A tryptophan sits on a helix at one side of this site on the target, a methyltransferase, beside a strand bearing isoleucine and leucine. The binder is a 65-residue minibinder. Every structure and outcome here is a prediction, with no experimental measurement behind it.

Target sequence: MSLRILGGRAKGRPLKVPESARPSGARIRKSLFDLLQSRRPPEGSRPVVFVDLHGGSGAIGLEAASRGYRVTMVEKEGRSVKALEQNARDLDLWREVRILKGDAGALIGRLEQADIVFSDPPYEQDIPLLTEQILGSTLLAPGGMLIAQHDKRVSPPDVPGFERETRHYGSNSLSIYTAASLEPA

Starting binder: MLSNFDEMYELQKKYRYDEKFDEIFKKKANEMFPDIQFVNNGGPALLSKEEFIKLFKEAEKEFLK

In silico complex, binder last:
Amino acid sequence: MSLRILGGRAKGRPLKVPESARPSGARIRKSLFDLLQSRRPPEGSRPVVFVDLHGGSGAIGLEAASRGYRVTMVEKEGRSVKALEQNARDLDLWREVRILKGDAGALIGRLEQADIVFSDPPYEQDIPLLTEQILGSTLLAPGGMLIAQHDKRVSPPDVPGFERETRHYGSNSLSIYTAASLEPA
Amino acid sequence: MLSNFDEMYELQKKYRYDEKFDEIFKKKANEMFPDIQFVNNGGPALLSKEEFIKLFKEAEKEFLK
Repeated sequence: MSLRILGGRAKGRPLKVPESARPSGARIRKSLFDLLQSRRPPEGSRPVVFVDLHGGSGAIGLEAASRGYRVTMVEKEGRSVKALEQNARDLDLWREVRILKGDAGALIGRLEQADIVFSDPPYEQDIPLLTEQILGSTLLAPGGMLIAQHDKRVSPPDVPGFERETRHYGSNSLSIYTAASLEPA
Repeated sequence: MLSNFDEMYELQKKYRYDEKFDEIFKKKANEMFPDIQFVNNGGPALLSKEEFIKLFKEAEKEFLK
């Protein structure tokens, strides 16, 4: 069964997700993008830069592109990159996004600085270390946010200098990190 | 709105819908910067202005042959 783009220029159009992958369900995607619309909408005088570190078939990154974010997506697995390409082309978003094949951790130092970073690594045990690596780097722009999707049983780290807000959606959670107001990022 | 942000993005538009140029650009990008695996024309996300202009000129030279 395909998912559908929920908003923006590609609203209602299908996105194919492999059965073997853990897709972001429509409810968690809607909640994520409702939160982003409230806190960091894409409209304004400057592009809002969105980096999806684990692009998969494009459920998150292509949704963001459809809604008007300036999107870069990273994906390590070749079959996932092929699915992402097909979905981006089918949605007429192929020329609107930047897609890189590689390991998210290895590319952090090379990526465009971002207002929003989304992380959903395939191995849940990597979430604490990768989260600390992202927040300790310059990838996240001043005033930006990191949003990590993880299993609800995973304990997201507390990272000095950042506030964390965790929201639960069935068996999965979103942890949102923003710089603490009294400390530099 | 995004199209007015950076000179590099204006150059990227010149052949934006030309699949032959896109393939030449991607091939040149992977040859010139072998530590970066571009899936599409992701140049502005990772390259300095100087690197992008050099790559664009090399790709355009081949494209116009």

The binder's loop at residues 35–46 pairs its backbone with target I99 and K101 and covers target W94 and L100. Its first helix reaches target R70, while binder R16, Y17 and D22 meet target R95. Each design is made from the parent, the best binder so far.

## Design 1

Should the binder carry D35Y/N40F/A45K, its predicted affinity falls. The complex cannot be modelled reliably. Phenylalanine cannot make N40's side-chain hydrogen bonds to the target backbone, but any of the three mutations could be responsible.

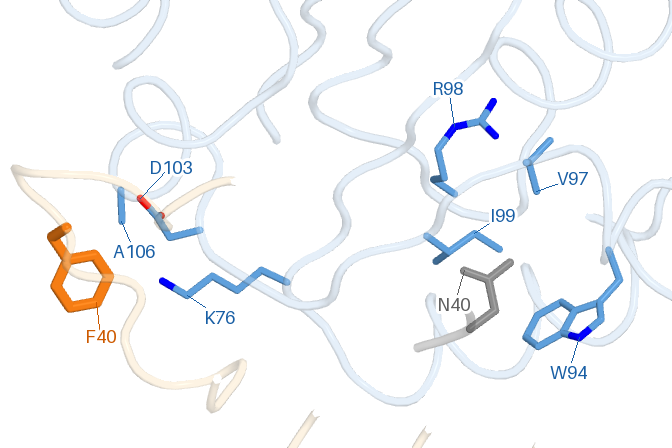
N40F laid onto the parent's pose near target W94, V97 and I99, with the old side chain gray, the new one orange and target residues blue. In every panel, a dashed line is a polar contact in that particular model; a bond that most other predictions lack is treated as absent in the text.

## Design 2

Once D6E/D22Q/L46V is adopted, the binder is predicted to bind far more tightly. D6 has no steady partner, whereas the longer E6 touches target P47 and forms a salt bridge with target R70. Q22 trades a salt bridge for packing against target R95, and V46 keeps target L100 and L111 while leaving R110. Binder Y9 also gains a hydrogen bond to target R98. Their separate effects are unknown, and all three mutations pass into the new parent.

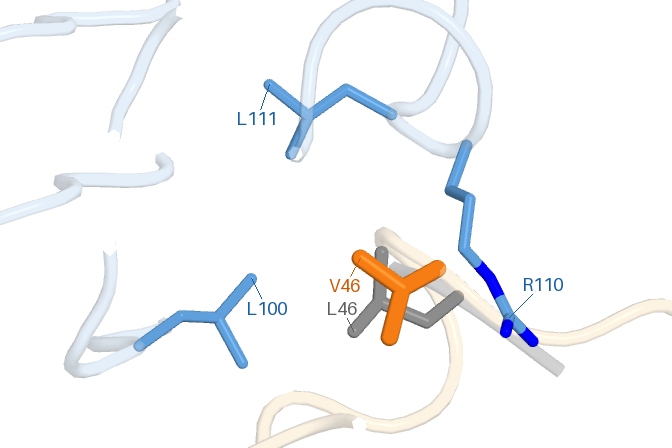
L46V beside target L100, R110 and L111.

## Design 3

The modelled interface after F5W/Q37D/N40G is plausibly much less stable. No dependable pose emerges. Glycine removes N40's amide and makes the loop more flexible, one possible cause among three mutations.

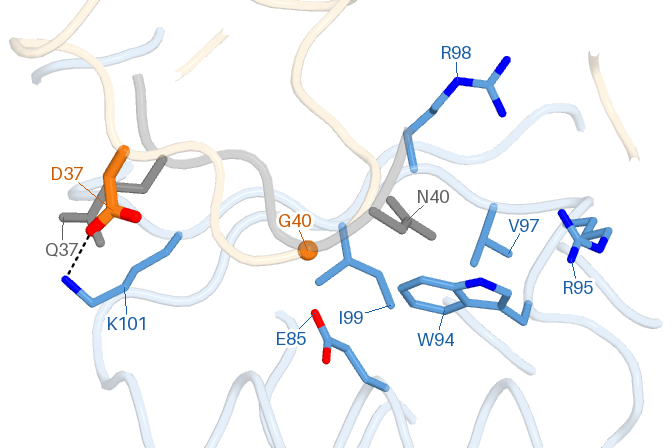
N40G and Q37D with target W94, I99 and K101.

## Design 4

Predicted affinity for F5L/F38E/N41S goes down sharply. The binder's placement is uncertain. In the parent, F38 rests on target L100, a nonpolar partner that probably suits glutamate poorly, though the other mutations may contribute.

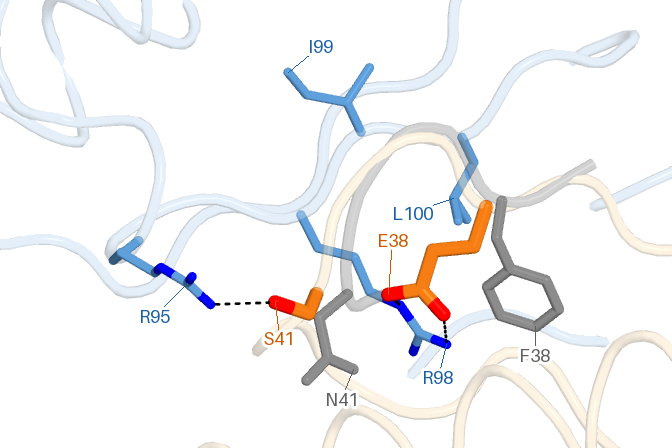
F38E and N41S near target R95, R98 and L100.

## Design 5

Should the binder carry V39T, its expected affinity falls steeply. V39 nestles among target V81, W94, I99, L100 and K101, while the variant finds no reliable pose. Threonine is nearly the same shape, so the likely cost is burying a hydroxyl in a largely hydrophobic pocket.

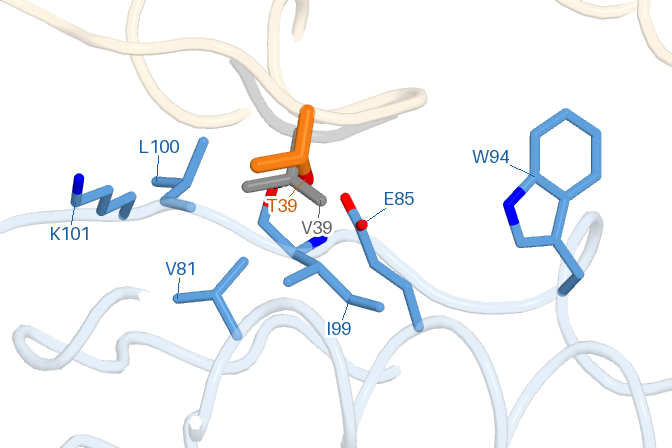
V39T among target V81, W94, I99, L100 and K101.

## Design 6

With G42W in place, the binder is predicted to bind more loosely. Glycine grazes target R98 and L100, and tryptophan, for all its bulk, only grazes R98. The ring seems to find no useful seat, and new contacts from binder Y9 and N41 do not compensate.

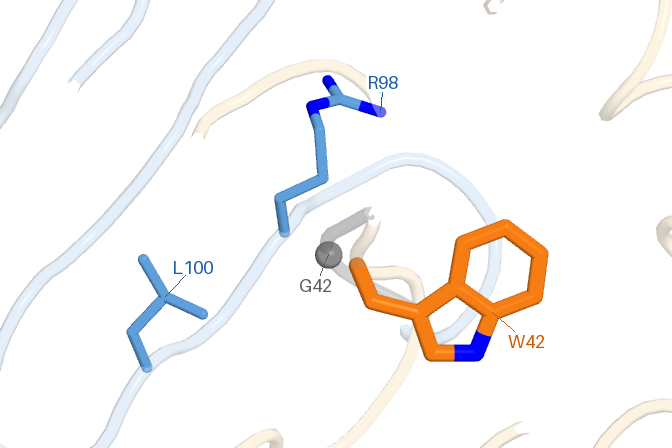
G42W beside target R98 and L100.

## Design 7

The modelled interface after G42A is plausibly more stable. One methyl group turns glancing contact with target R98 and L100 into packing, apparently filling a gap too small for tryptophan. A42 joins the parent.

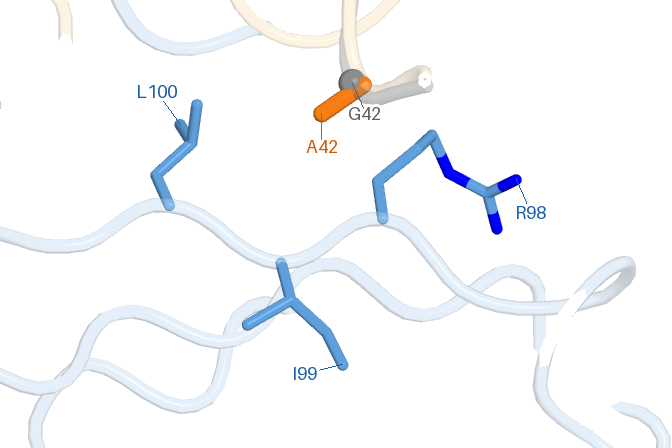
G42A beside target R98, I99 and L100.

## Design 8

Predicted affinity for E6D/A42V/P44I drops a long way. The shorter D6 loses the salt bridge to target R70, and V42 loses alanine's packing on target R98 and L100. I44 gains contact with target R70, but the losses appear to outweigh it.

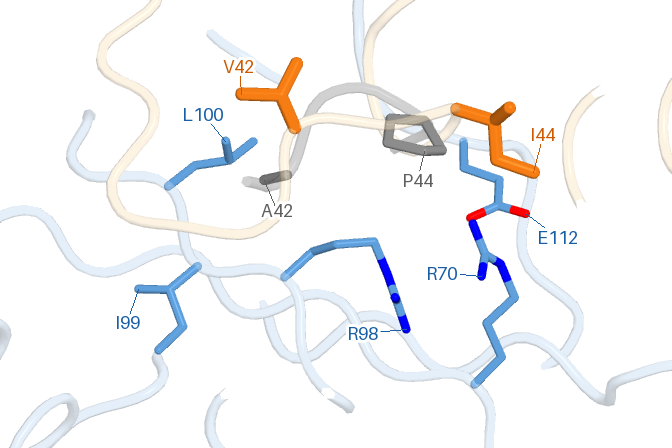
A42V and P44I with target R70, R98, L100 and E112.

## Design 9

Should the binder carry N40D, its computed affinity falls greatly. N40 hydrogen-bonds to the backbone of target W94, V97 and I99, and of these bonds D40 keeps only a main-chain link to I99. Aspartate lacks the amide's hydrogen-bond donor and puts negative charge near target E85, and both probably hurt.

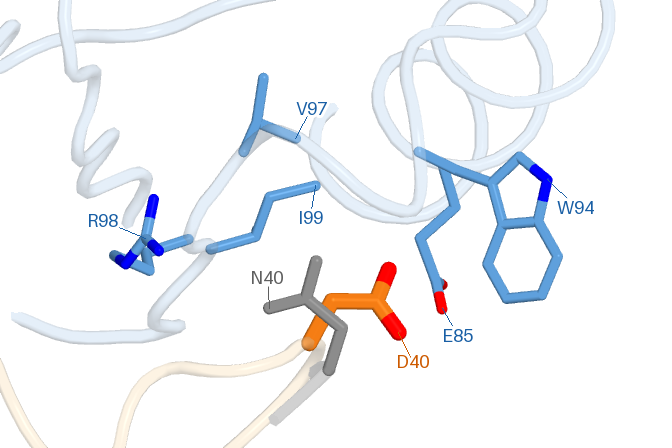
N40D with target E85, W94, V97 and I99.

## Design 10

Once Q37I/N40M/A42W is introduced, the binder is expected to bind far more loosely. I37 preserves the contacts with target K101. M40 packs broadly but gives up the hydrogen bonds to target W94 and V97, which binder N41 takes over, and W42 loses target R98. Positions 40 and 42 are thus the likelier causes.

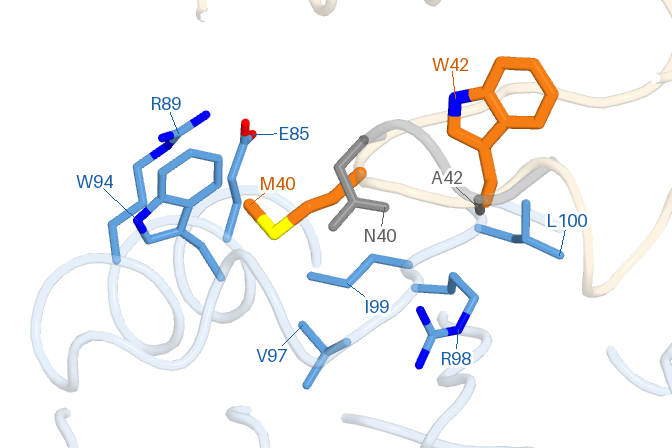
N40M and A42W near target E85, R89, W94, R98 and L100.

## Design 11

The modelled interface after D35K is plausibly about as stable as before. The salt bridge to target R110 disappears and lysine finds no lasting partner, suggesting that this ion pair adds little. The parent keeps D35.

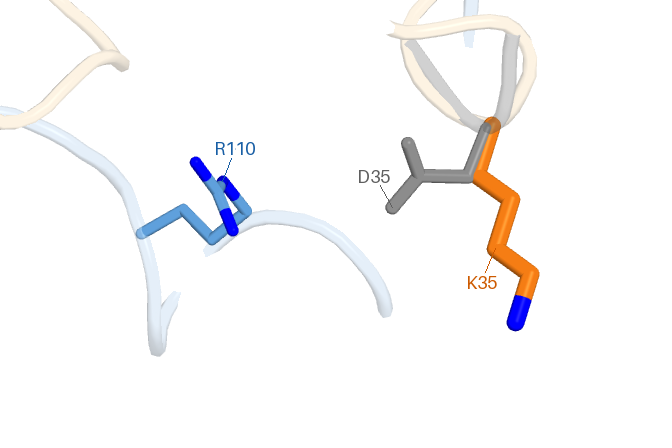
D35K near target R110.

## Design 12

Predicted affinity for A45Y goes down sharply. Tyrosine keeps the backbone bond to target E112 and reaches target R70, but loses alanine's contact with target T72. Binder A42 also comes off target R98, and binder R16 and D35 lose contacts, so the ring may push the binder out of position.

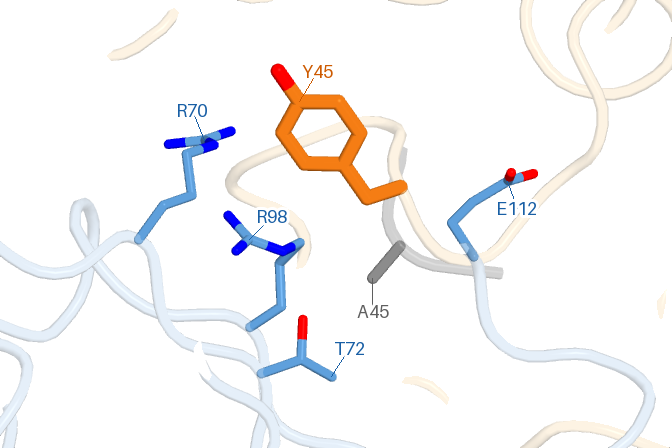
A45Y among target R70, T72, R98 and E112.

## Design 13

Should the binder carry Q37D/N40S/A42S, its predicted affinity falls far below the parent's. D37 retains its contacts with target K101, but S40 loses the bond to target V97. S42 gains a hydrogen bond to target I99 while leaving target R98. Binder F38, V39 and A45 all lose packing, suggesting a poorer fit along the loop that cannot be pinned on one mutation.

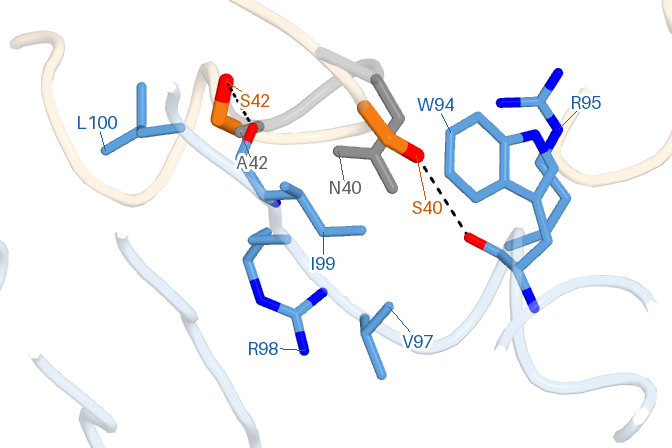
N40S and A42S with target W94, V97, R98, I99 and L100.

## Design 14

With E6Q/D35E/A42H, the binder is predicted to bind much more loosely. The model gives no trustworthy arrangement. Glutamine cannot form E6's salt bridge with target R70, and histidine may crowd the space A42 fills, but both explanations are tentative.

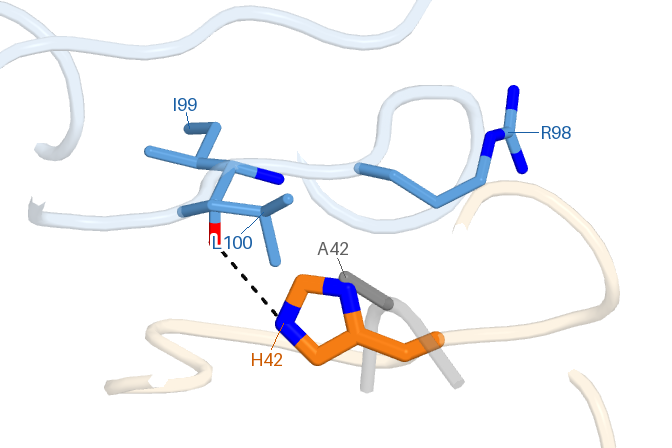
A42H beside target R98, I99 and L100.

## Design 15

The modelled interface after F5R is plausibly more stable. Both side chains lie against target E112, so the contacts alone do not explain the gain. A positive charge may suit that glutamate, although no salt bridge appears. R5 is carried into the parent.

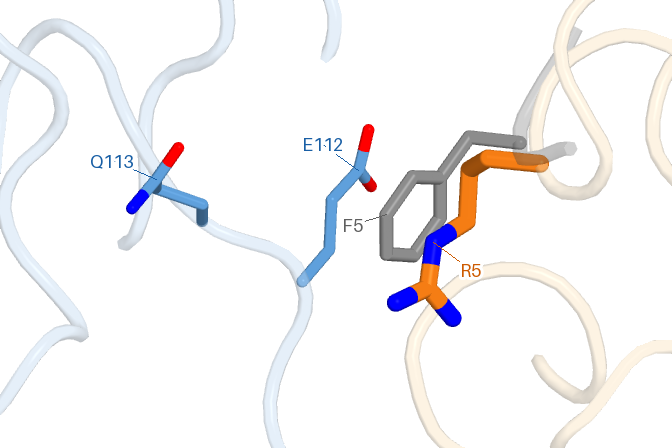
F5R near target E112 and Q113.

## Design 16

Predicted affinity for Y17R stays about the same. Tyrosine leans on target R95, whereas arginine makes no steady contact, so this packing seems dispensable. The parent keeps Y17.

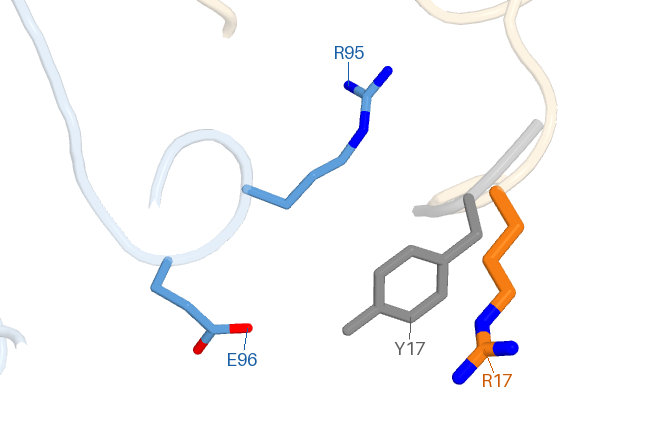
Y17R near target R95 and E96.

## Design 17

Should the binder carry N40Y, its expected affinity falls steeply. Tyrosine still touches target W94 and I99 but loses the hydrogen bonds to target W94 and V97. Binder Y9, R16 and V39 lose interactions too. Aromatic packing appears a poor substitute for the compact amide.

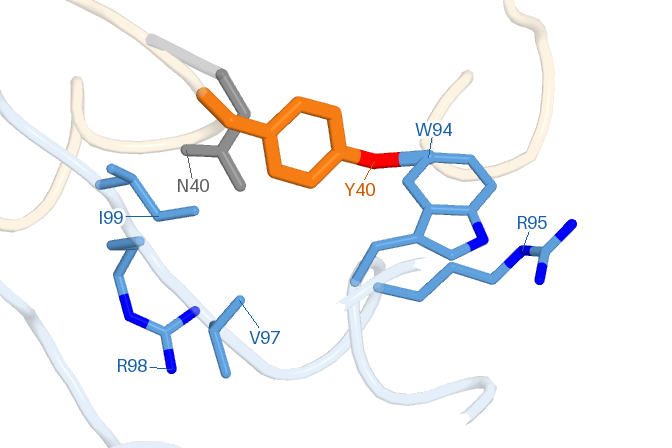
N40Y with target W94, V97, R98 and I99.

## Design 18

Once Q37D is introduced alone, the binder is predicted to bind far more loosely. Q37 lies along target K101 and pairs with its backbone, while the variant cannot be placed with confidence. Aspartate beside lysine looks attractive, but its low preference for extended strands may weaken the pairing. That pairing survives with D37 in design 13, however, so the cause remains uncertain.

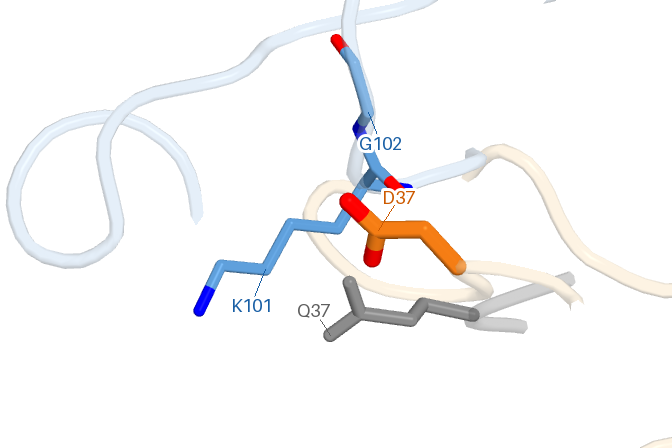
Q37D laid onto the parent's pose near target K101 and G102.

## What the target wants

The best binder is design 15, which carries F5R/D6E/D22Q/G42A/L46V. Its interface is modelled with confidence, and it is predicted to bind far better than the start.

Final binder: MLSNREEMYELQKKYRYDEKFQEIFKKKANEMFPDIQFVNNAGPAVLSKEEFIKLFKEAEKEFLK

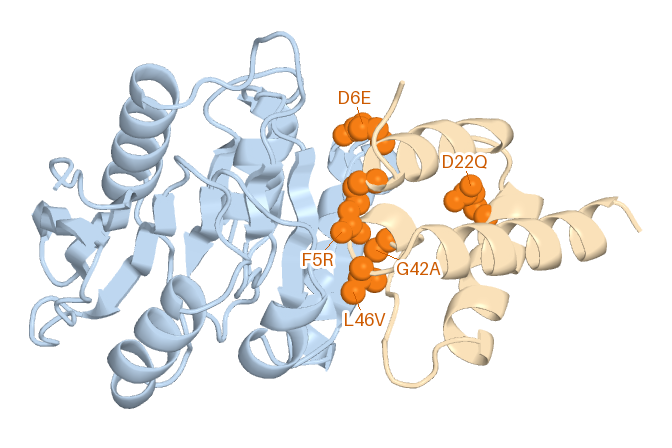
The final complex, with the target pale blue, the binder pale orange and side chains that differ from the start as orange spheres.

The predictions favor a binder loop fitted closely to the target strand at R98–K101. Binder position 37 prefers glutamine to aspartate, 39 needs a nonpolar side chain such as valine, and 40 does best with asparagine bonding to the target backbone. Alanine suits the tight spaces at 42 and 45. Binder F38 and V46 cover target L100, though neither is tested alone.

On the binder's first helix, the predictions favor arginine at 5 beside target E112 and, judging from combined mutations, glutamate at 6 to reach target R70. Binder positions 17 and 35 each tolerate losing a contact. The changes to avoid are a hydroxyl at 39, aspartate at 37 or 40, and large rings at 40, 42 or 45.